The binder covered a largely hydrophobic patch of strands and neighbouring loops on a DUF6916 domain-containing protein from Capsulimonas. That binder was a nanobody, numbered here sequentially along its chain. Every structure and every effect on binding came from computation, with nothing measured in an experiment.

The target sequence: MSVTILLSHATAEDFSPLLNTEFSIATDDGGSAQVTLSDVKSVGVAMANARQPFVLTFTGTPGLVLPQRIYRISHPGVNDIEIFIVPIAATAQATTYEAIFS

The starting nanobody, and first incumbent: QVQLQESGGGLVQAGGSLRLSCAASGNLSGVISMGWYRQAPGKEREFVASINYRDFTEYADSVKGRFTISRDNAKNTVYLQMNSLKPEDTAVYYCAVIKLSRRNPGSGYTYWGQGTQVTVSS

Predicted structure:
Amino acid sequence: MSVTILLSHATAEDFSPLLNTEFSIATDDGGSAQVTLSDVKSVGVAMANARQPFVLTFTGTPGLVLPQRIYRISHPGVNDIEIFIVPIAATAQATTYEAIFS
Amino acid sequence: QVQLQESGGGLVQAGGSLRLSCAASGNLSGVISMGWYRQAPGKEREFVASINYRDFTEYADSVKGRFTISRDNAKNTVYLQMNSLKPEDTAVYYCAVIKLSRRNPGSGYTYWGQGTQVTVSS
Repeated sequence: MSVTILLSHATAEDFSPLLNTEFSIATDDGGSAQVTLSDVKSVGVAMANARQPFVLTFTGTPGLVLPQRIYRISHPGVNDIEIFIVPIAATAQATTYEAIFS
Repeated sequence: QVQLQESGGGLVQAGGSLRLSCAASGNLSGVISMGWYRQAPGKEREFVASINYRDFTEYADSVKGRFTISRDNAKNTVYLQMNSLKPEDTAVYYCAVIKLSRRNPGSGYTYWGQGTQVTVSS
């Protein structure tokens, strides 16, 4: 059974069950890149009538670094979502990205 | 709103160097990336370089090894050091800043400067 995530109301708890599972990121050429959700972290403090901010960390294979932009991401456990993803590290071992929900 | 002011453009001989600056002011909360785009006459605006909030840098292939982006957070300023300039680098260079929307993390806003002309003569 898949879970529906509405981005404007999404919380860290919506993503915690998906830790260490693989997501597909749609690329412009009609293909996809595979990344693993490697961290979900609440940050800062919630303002009145606002969600607690959080950051998702995705880890991909070394080599090709996806440029920062809005991507459609897919996972069998949730609806497709479009989120802004930025690269934050590229080493011989991995590429690392963040998505900020503030 | 965000206000961007570019400077440092001008006329330079091929093989020369220029340093562009972009000073940002206004409400900078939520800025995730600052960078440079360029537009030559008759062409689409194209990406040149960016630096994000984690200091990760990206460059267009055509400028890798010749251009370096950096920033000074105390001054809210981003710089583009352009070395080994070629006539093909002739363009208006635009500073750009990306802020994320608080209401929808799948959307954001790009703010643009007015541009500064770079002309590389052969």

The nanobody's CDR2 lay over the target's strand residues Val86 to Ala90, while CDR1 and CDR3 met around target Phe84. Each candidate was made from the incumbent, the best design so far, and compared with it.

The Phe56Lys/Ile98Val variant looked, in prediction, like a far worse binder than the incumbent. In CDR2, Phe56 had rested on target Val65, Pro87, Ile88, Ala89 and Ala90, and in CDR3, Ile98 had met target Phe84. The candidate could not be placed reliably. A charge on a nonpolar patch and a shorter side chain were both possible causes.

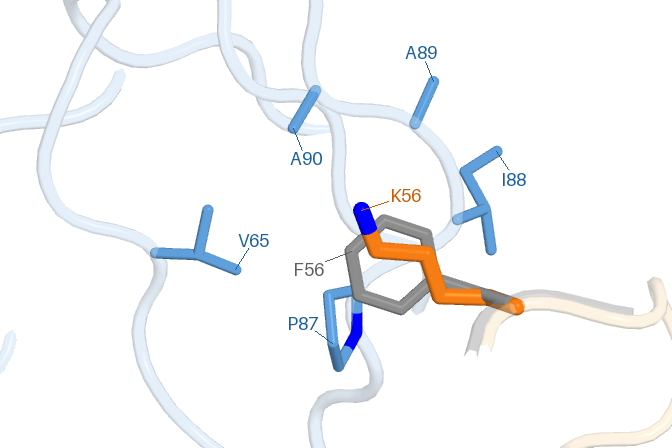
Phe56Lys laid onto the incumbent's pose by target Val65 and Pro87 to Ala90, with the old side chain gray, the new orange and the target blue. Here and below, any dashes link polar atoms that lie close in one sampled model; the text counts only contacts that most of the models share.

The modelled interface after Ser29Phe/Pro105Ala was plausibly less stable. Ser29 in CDR1 had made no lasting contact, but Pro105 in CDR3 had packed against target Leu7 and Phe101 and shared a backbone hydrogen bond with target Phe84. Losing proline's rigid ring may have loosened that arrangement, although the candidate's position was uncertain.

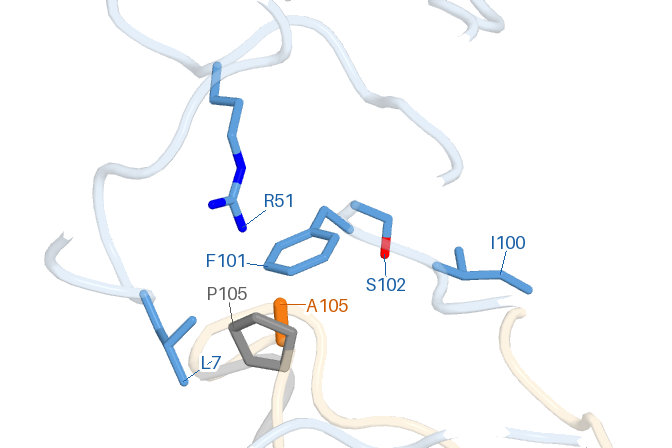
Pro105Ala among target Leu7, Arg51, Ile100, Phe101 and Ser102.

The Ile98Arg/Gly106Ser variant probably bound less strongly, according to the model. It put a charge where Ile98 had met the target's Phe84 ring, and a side chain where CDR3's Gly106 had skimmed target Leu7, Ile70 and Glu82 to Phe84. With no dependable pose, either could have been responsible.

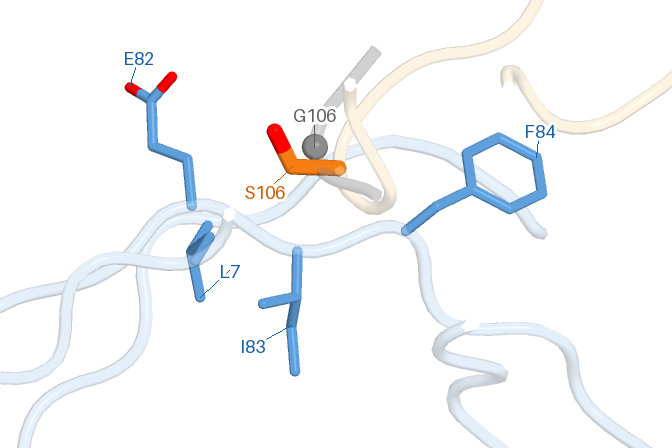
Gly106Ser beside target Leu7, Glu82, Ile83 and Phe84.

For Arg54Leu/Gly106Phe, the predicted call was sharply reduced binding. Arg54 in CDR2 had packed on target Ile88 and formed a salt bridge with target Glu98, which leucine could not supply. Phenylalanine may also have crowded the space over Gly106. No clear binding mode emerged.

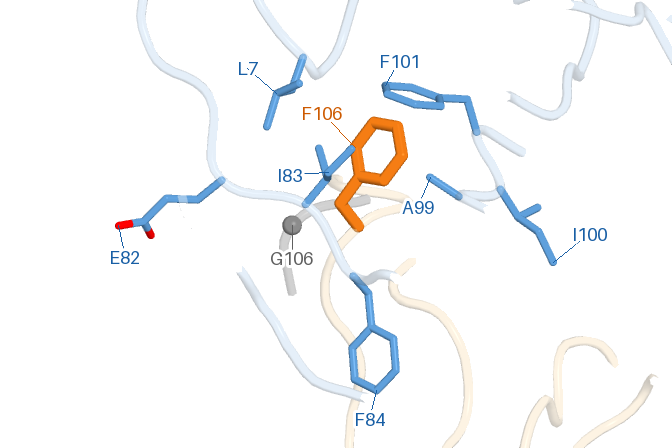
Gly106Phe overlaid on the incumbent's pose, near target Leu7, Glu82 to Phe84 and Ala99 to Phe101.

Owing to Phe56Met/Asn104Ser, the computed complex weakened greatly, and its geometry became uncertain. Asn104 in CDR3 had only grazed target Leu7. Methionine kept position 56 nonpolar, so greasiness alone might not have replaced a flat ring, though the second mutation clouded that reading.

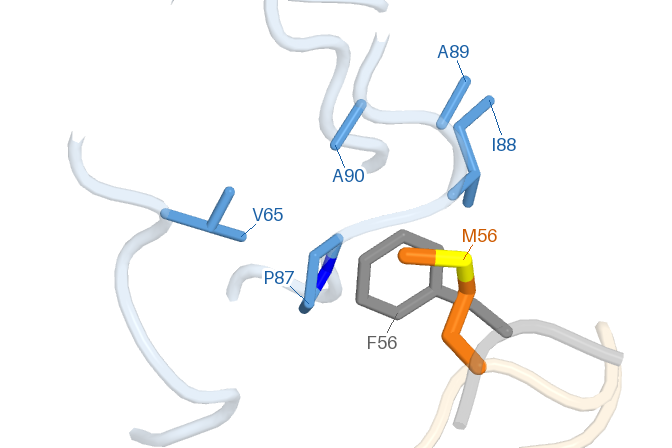
Phe56Met with target Val65 and Pro87 to Ala90.

The Tyr53Asp/Ile98Val variant looked like a much poorer binder in the model, which found no convincing placement. Tyr53 in CDR2 had packed on target Val86 and Ile100 and hydrogen-bonded to target Glu98. Aspartate removed the ring and might have repelled that glutamate, while valine again shortened the side chain facing target Phe84.

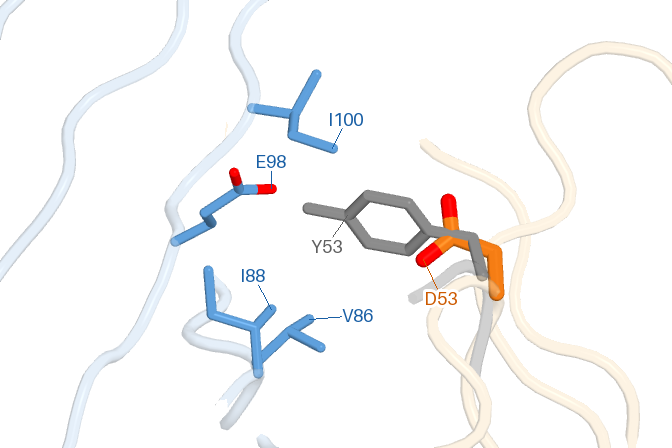
Tyr53Asp near target Val86, Ile88, Glu98 and Ile100.

After Arg54Asn/Phe56Leu, the predicted interface was far less stable. Asparagine had no charge to offer target Glu98, and leucine had less surface to spread over the patch around target Pro87. CDR2 may have lost two footholds together, but the pose was too doubtful to tell.

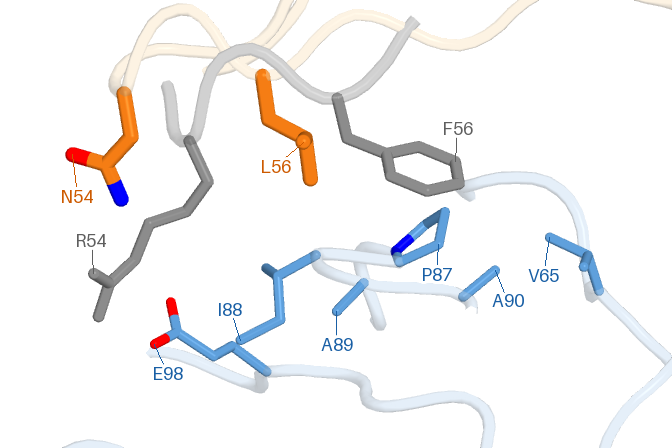
Arg54Asn/Phe56Leu with target Val65, Pro87 to Ala90 and Glu98.

The Ile32Trp/Asn52Leu variant was expected to bind much less strongly. Ile32 in CDR1 had leaned on target Phe84, and Asn52 in CDR2 had hydrogen-bonded to the backbone of target Pro87. Tryptophan may have been too bulky, and leucine's side chain could not make that bond. The new contacts remained unresolved.

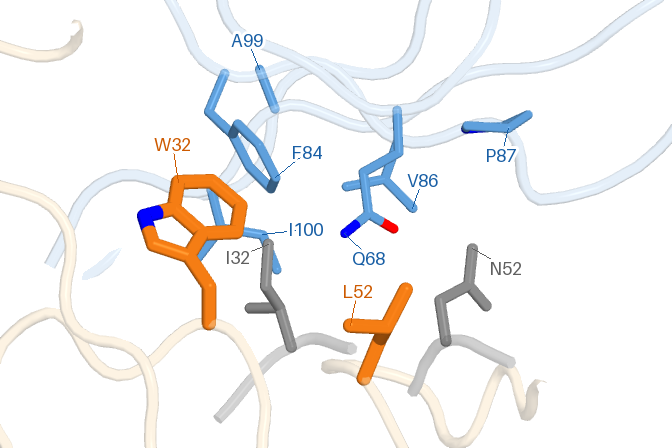
Ile32Trp/Asn52Leu among target Gln68, Phe84, Val86, Pro87 and Ile100.

The predicted call on Phe56Tyr/Pro105Trp was reduced binding, again without a trustworthy pose. Tyrosine kept the ring at 56 but brought a hydroxyl to a nonpolar patch. Tryptophan replaced the compact proline against target Leu7 and Phe101, where it might have disturbed the backbone pairing with target Phe84.

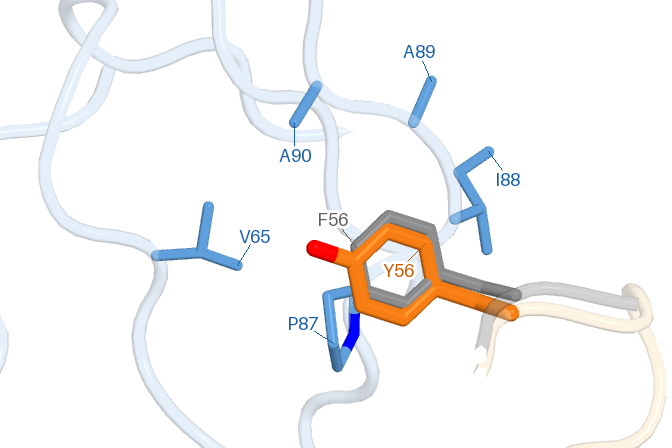
Phe56Tyr against target Val65 and Pro87 to Ala90.

With Ser33Lys/Arg54Thr, the modelled complex weakened severely and had no settled arrangement. Ser33 in CDR1 had hydrogen-bonded to target Gln68, a spacing that the long lysine perhaps could not match. Threonine gave up the salt bridge to target Glu98.

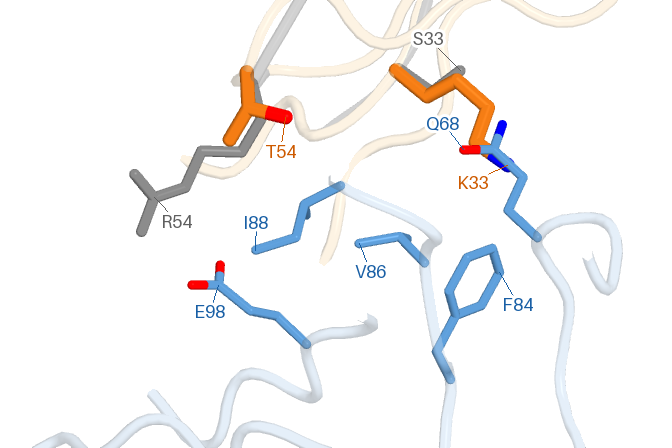
Ser33Lys/Arg54Thr superposed on the incumbent's pose, with target Gln68, Phe84, Val86, Ile88 and Glu98.

The Ser50Leu/Phe56Leu variant looked like a far weaker predicted binder. Ser50 in CDR2 had just brushed target Gln68, so leucine there brought nonpolar bulk towards a polar group, while position 56 again lost its ring. Neither side chain could be located with confidence.

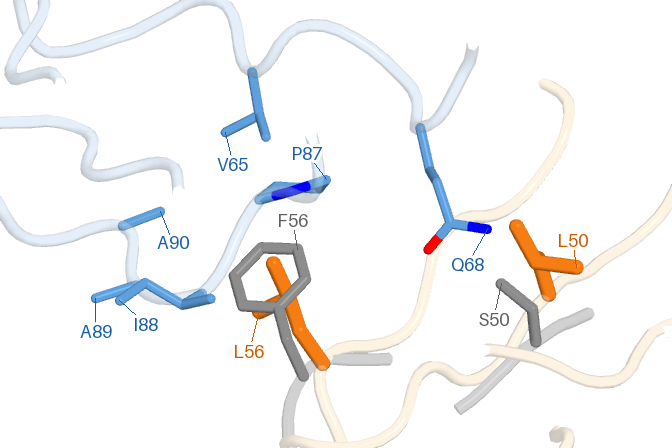
Ser50Leu/Phe56Leu by target Val65, Gln68 and Pro87 to Ala90.

The computed interface after Arg54Phe/Arg103Thr was much less stable, and its pose was unreliable. Arg103 in CDR3 had made only glancing contact with target Ser8. Suspicion therefore leaned towards position 54, where phenylalanine, like the earlier replacements, could not pair with the charge of target Glu98.

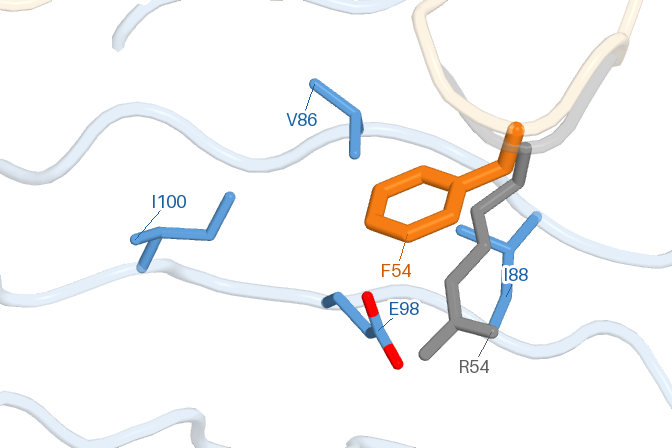
Arg54Phe set onto the incumbent's pose, near target Val86, Ile88, Glu98 and Ile100.

The Gly30Leu/Arg103Gly variant probably bound more strongly, by prediction, and became the incumbent. In CDR1, Gly30 had lacked a steady partner, whereas Leu30 lightly touched target Ser102. Gly103 traded arginine's faint contact with target Ser8 for backbone hydrogen bonds to target Arg51 and Ser102, and the binder's Pro105 gained packing on target Ile83. Glycine's flexibility may have let CDR3 settle closer, but neither mutation was tried alone.

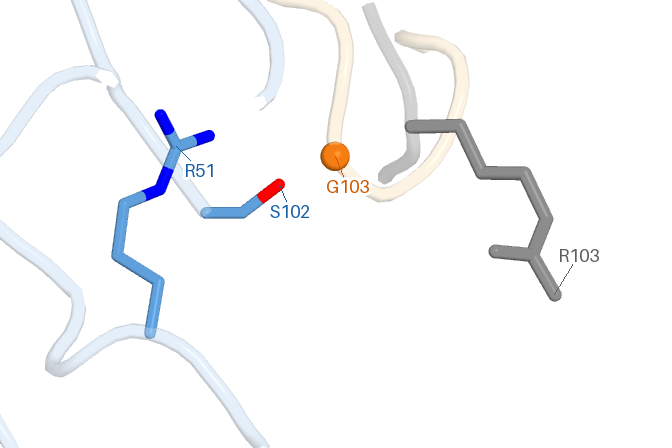
Arg103Gly with target Arg51 and Ser102.

For Tyr53Gly/Phe56Tyr, the predicted call was a steep loss of binding. Glycine left no side chain to cover target Val86 and Ile100 or reach target Glu98, and the hydroxyl at 56 may have added to the cost. The model offered no firm placement.

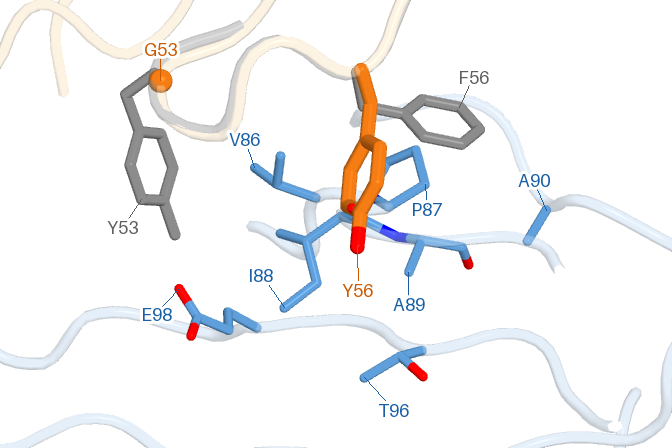
Tyr53Gly/Phe56Tyr laid onto the incumbent's pose, with target Val86 to Ala90, Thr96 and Glu98.

Owing to Glu58Met/Gly108Val, the modelled complex strengthened, and this candidate took over as incumbent, keeping Leu30 and Gly103. Glu58 in CDR2, originally packed on target Pro67, by then only skimmed it and target Val65, Leu66 and Pro87. Met58 packed on Val65. In CDR3, Val108 reached target Phe84, where glycine had made no steady contact. Both plausibly helped by covering nonpolar surface, even though the binder's Gly103 lost its hydrogen bond to target Ser102.

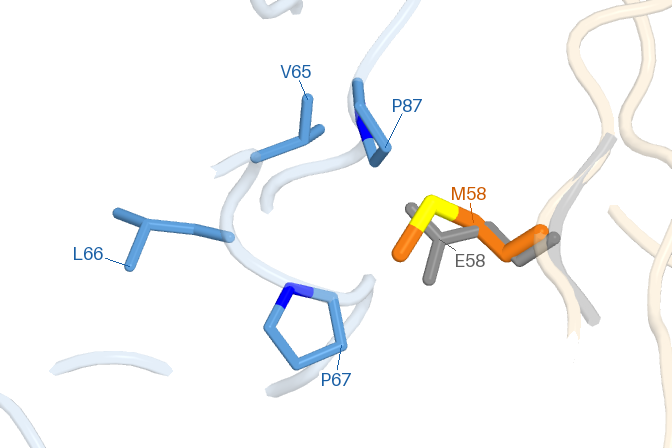
Glu58Met beside target Val65, Leu66, Pro67 and Pro87.

The Ile32Phe/Ser101Leu variant looked, computationally, like a far worse binder than the incumbent. Phe32 kept isoleucine's contact with target Phe84 and added target Ile100, while CDR3's Leu101 lost serine's slight touch on target Ser102. These contacts did not explain so large a drop.

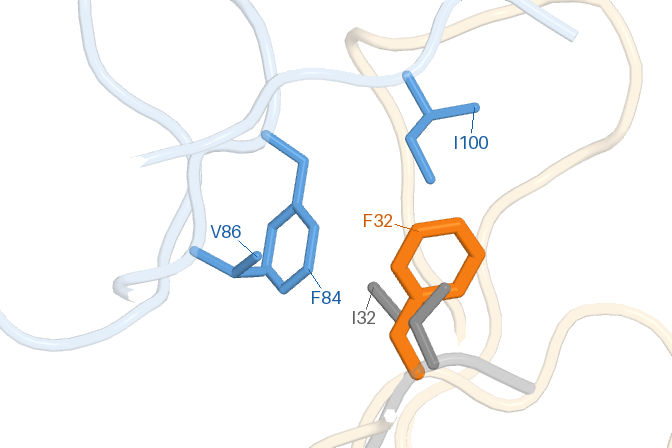
Ile32Phe among target Phe84, Val86 and Ile100.

The predicted interface after Ser33Tyr/Asn52His was far less stable. Small polar side chains had hydrogen-bonded to target Gln68 and the backbone of target Pro87. The larger rings could also form hydrogen bonds, but perhaps not at those distances, and no credible pose resulted.

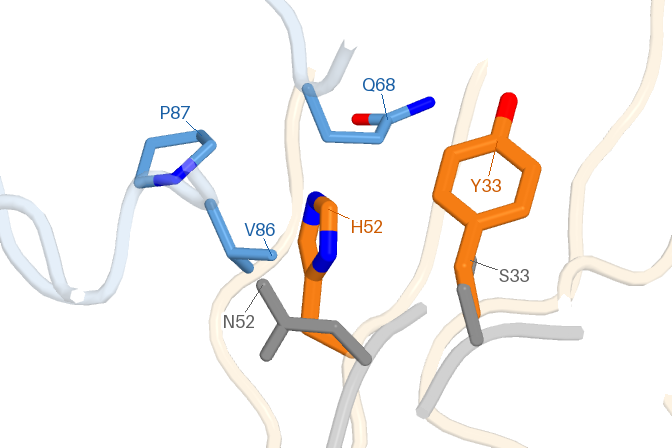
Ser33Tyr/Asn52His near target Gln68, Val86 and Pro87.

The best design overall carried Gly30Leu/Glu58Met/Arg103Gly/Gly108Val and was predicted to bind far better than the start. Its interface was modelled with confidence, and in that final model the hydrogen bond from the binder's Gly103 to target Ser102 was present again.

Its sequence: QVQLQESGGGLVQAGGSLRLSCAASGNLSLVISMGWYRQAPGKEREFVASINYRDFTMYADSVKGRFTISRDNAKNTVYLQMNSLKPEDTAVYYCAVIKLSRGNPGSVYTYWGQGTQVTVSS

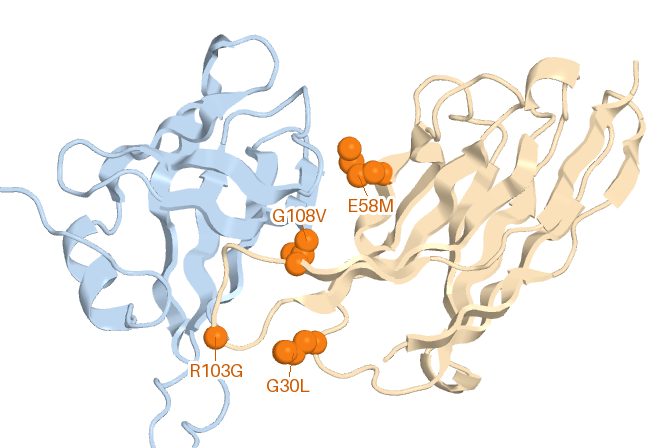
The final complex, with the target pale blue, the binder pale orange and the side chains changed from the start as orange spheres.

So what did this target want? With mutations always paired, the lessons for single positions remained inferences. The predictions favored keeping CDR2's core: Phe56 on the nonpolar patch around target Pro87, Tyr53 over target Val86 and Ile100, and a positive Arg54 facing target Glu98. They favored small polar side chains at binder positions 33 and 52, for target Gln68 and the Pro87 backbone. Around target Phe84 they favored the binder's aliphatic Ile32, Ile98 and Leu100, with Pro105 pairing through its backbone and Gly106 left bare.

The predicted gains came where contact had been faint or absent: nonpolar Met58 and Val108 together, and flexible Gly103 alongside Leu30. The changes to avoid were those seen in the weaker predictions, namely stripping CDR2's rings or salt bridge, putting charge on nonpolar patches, and adding bulk at binder positions 32, 33, 52, 105 or 106.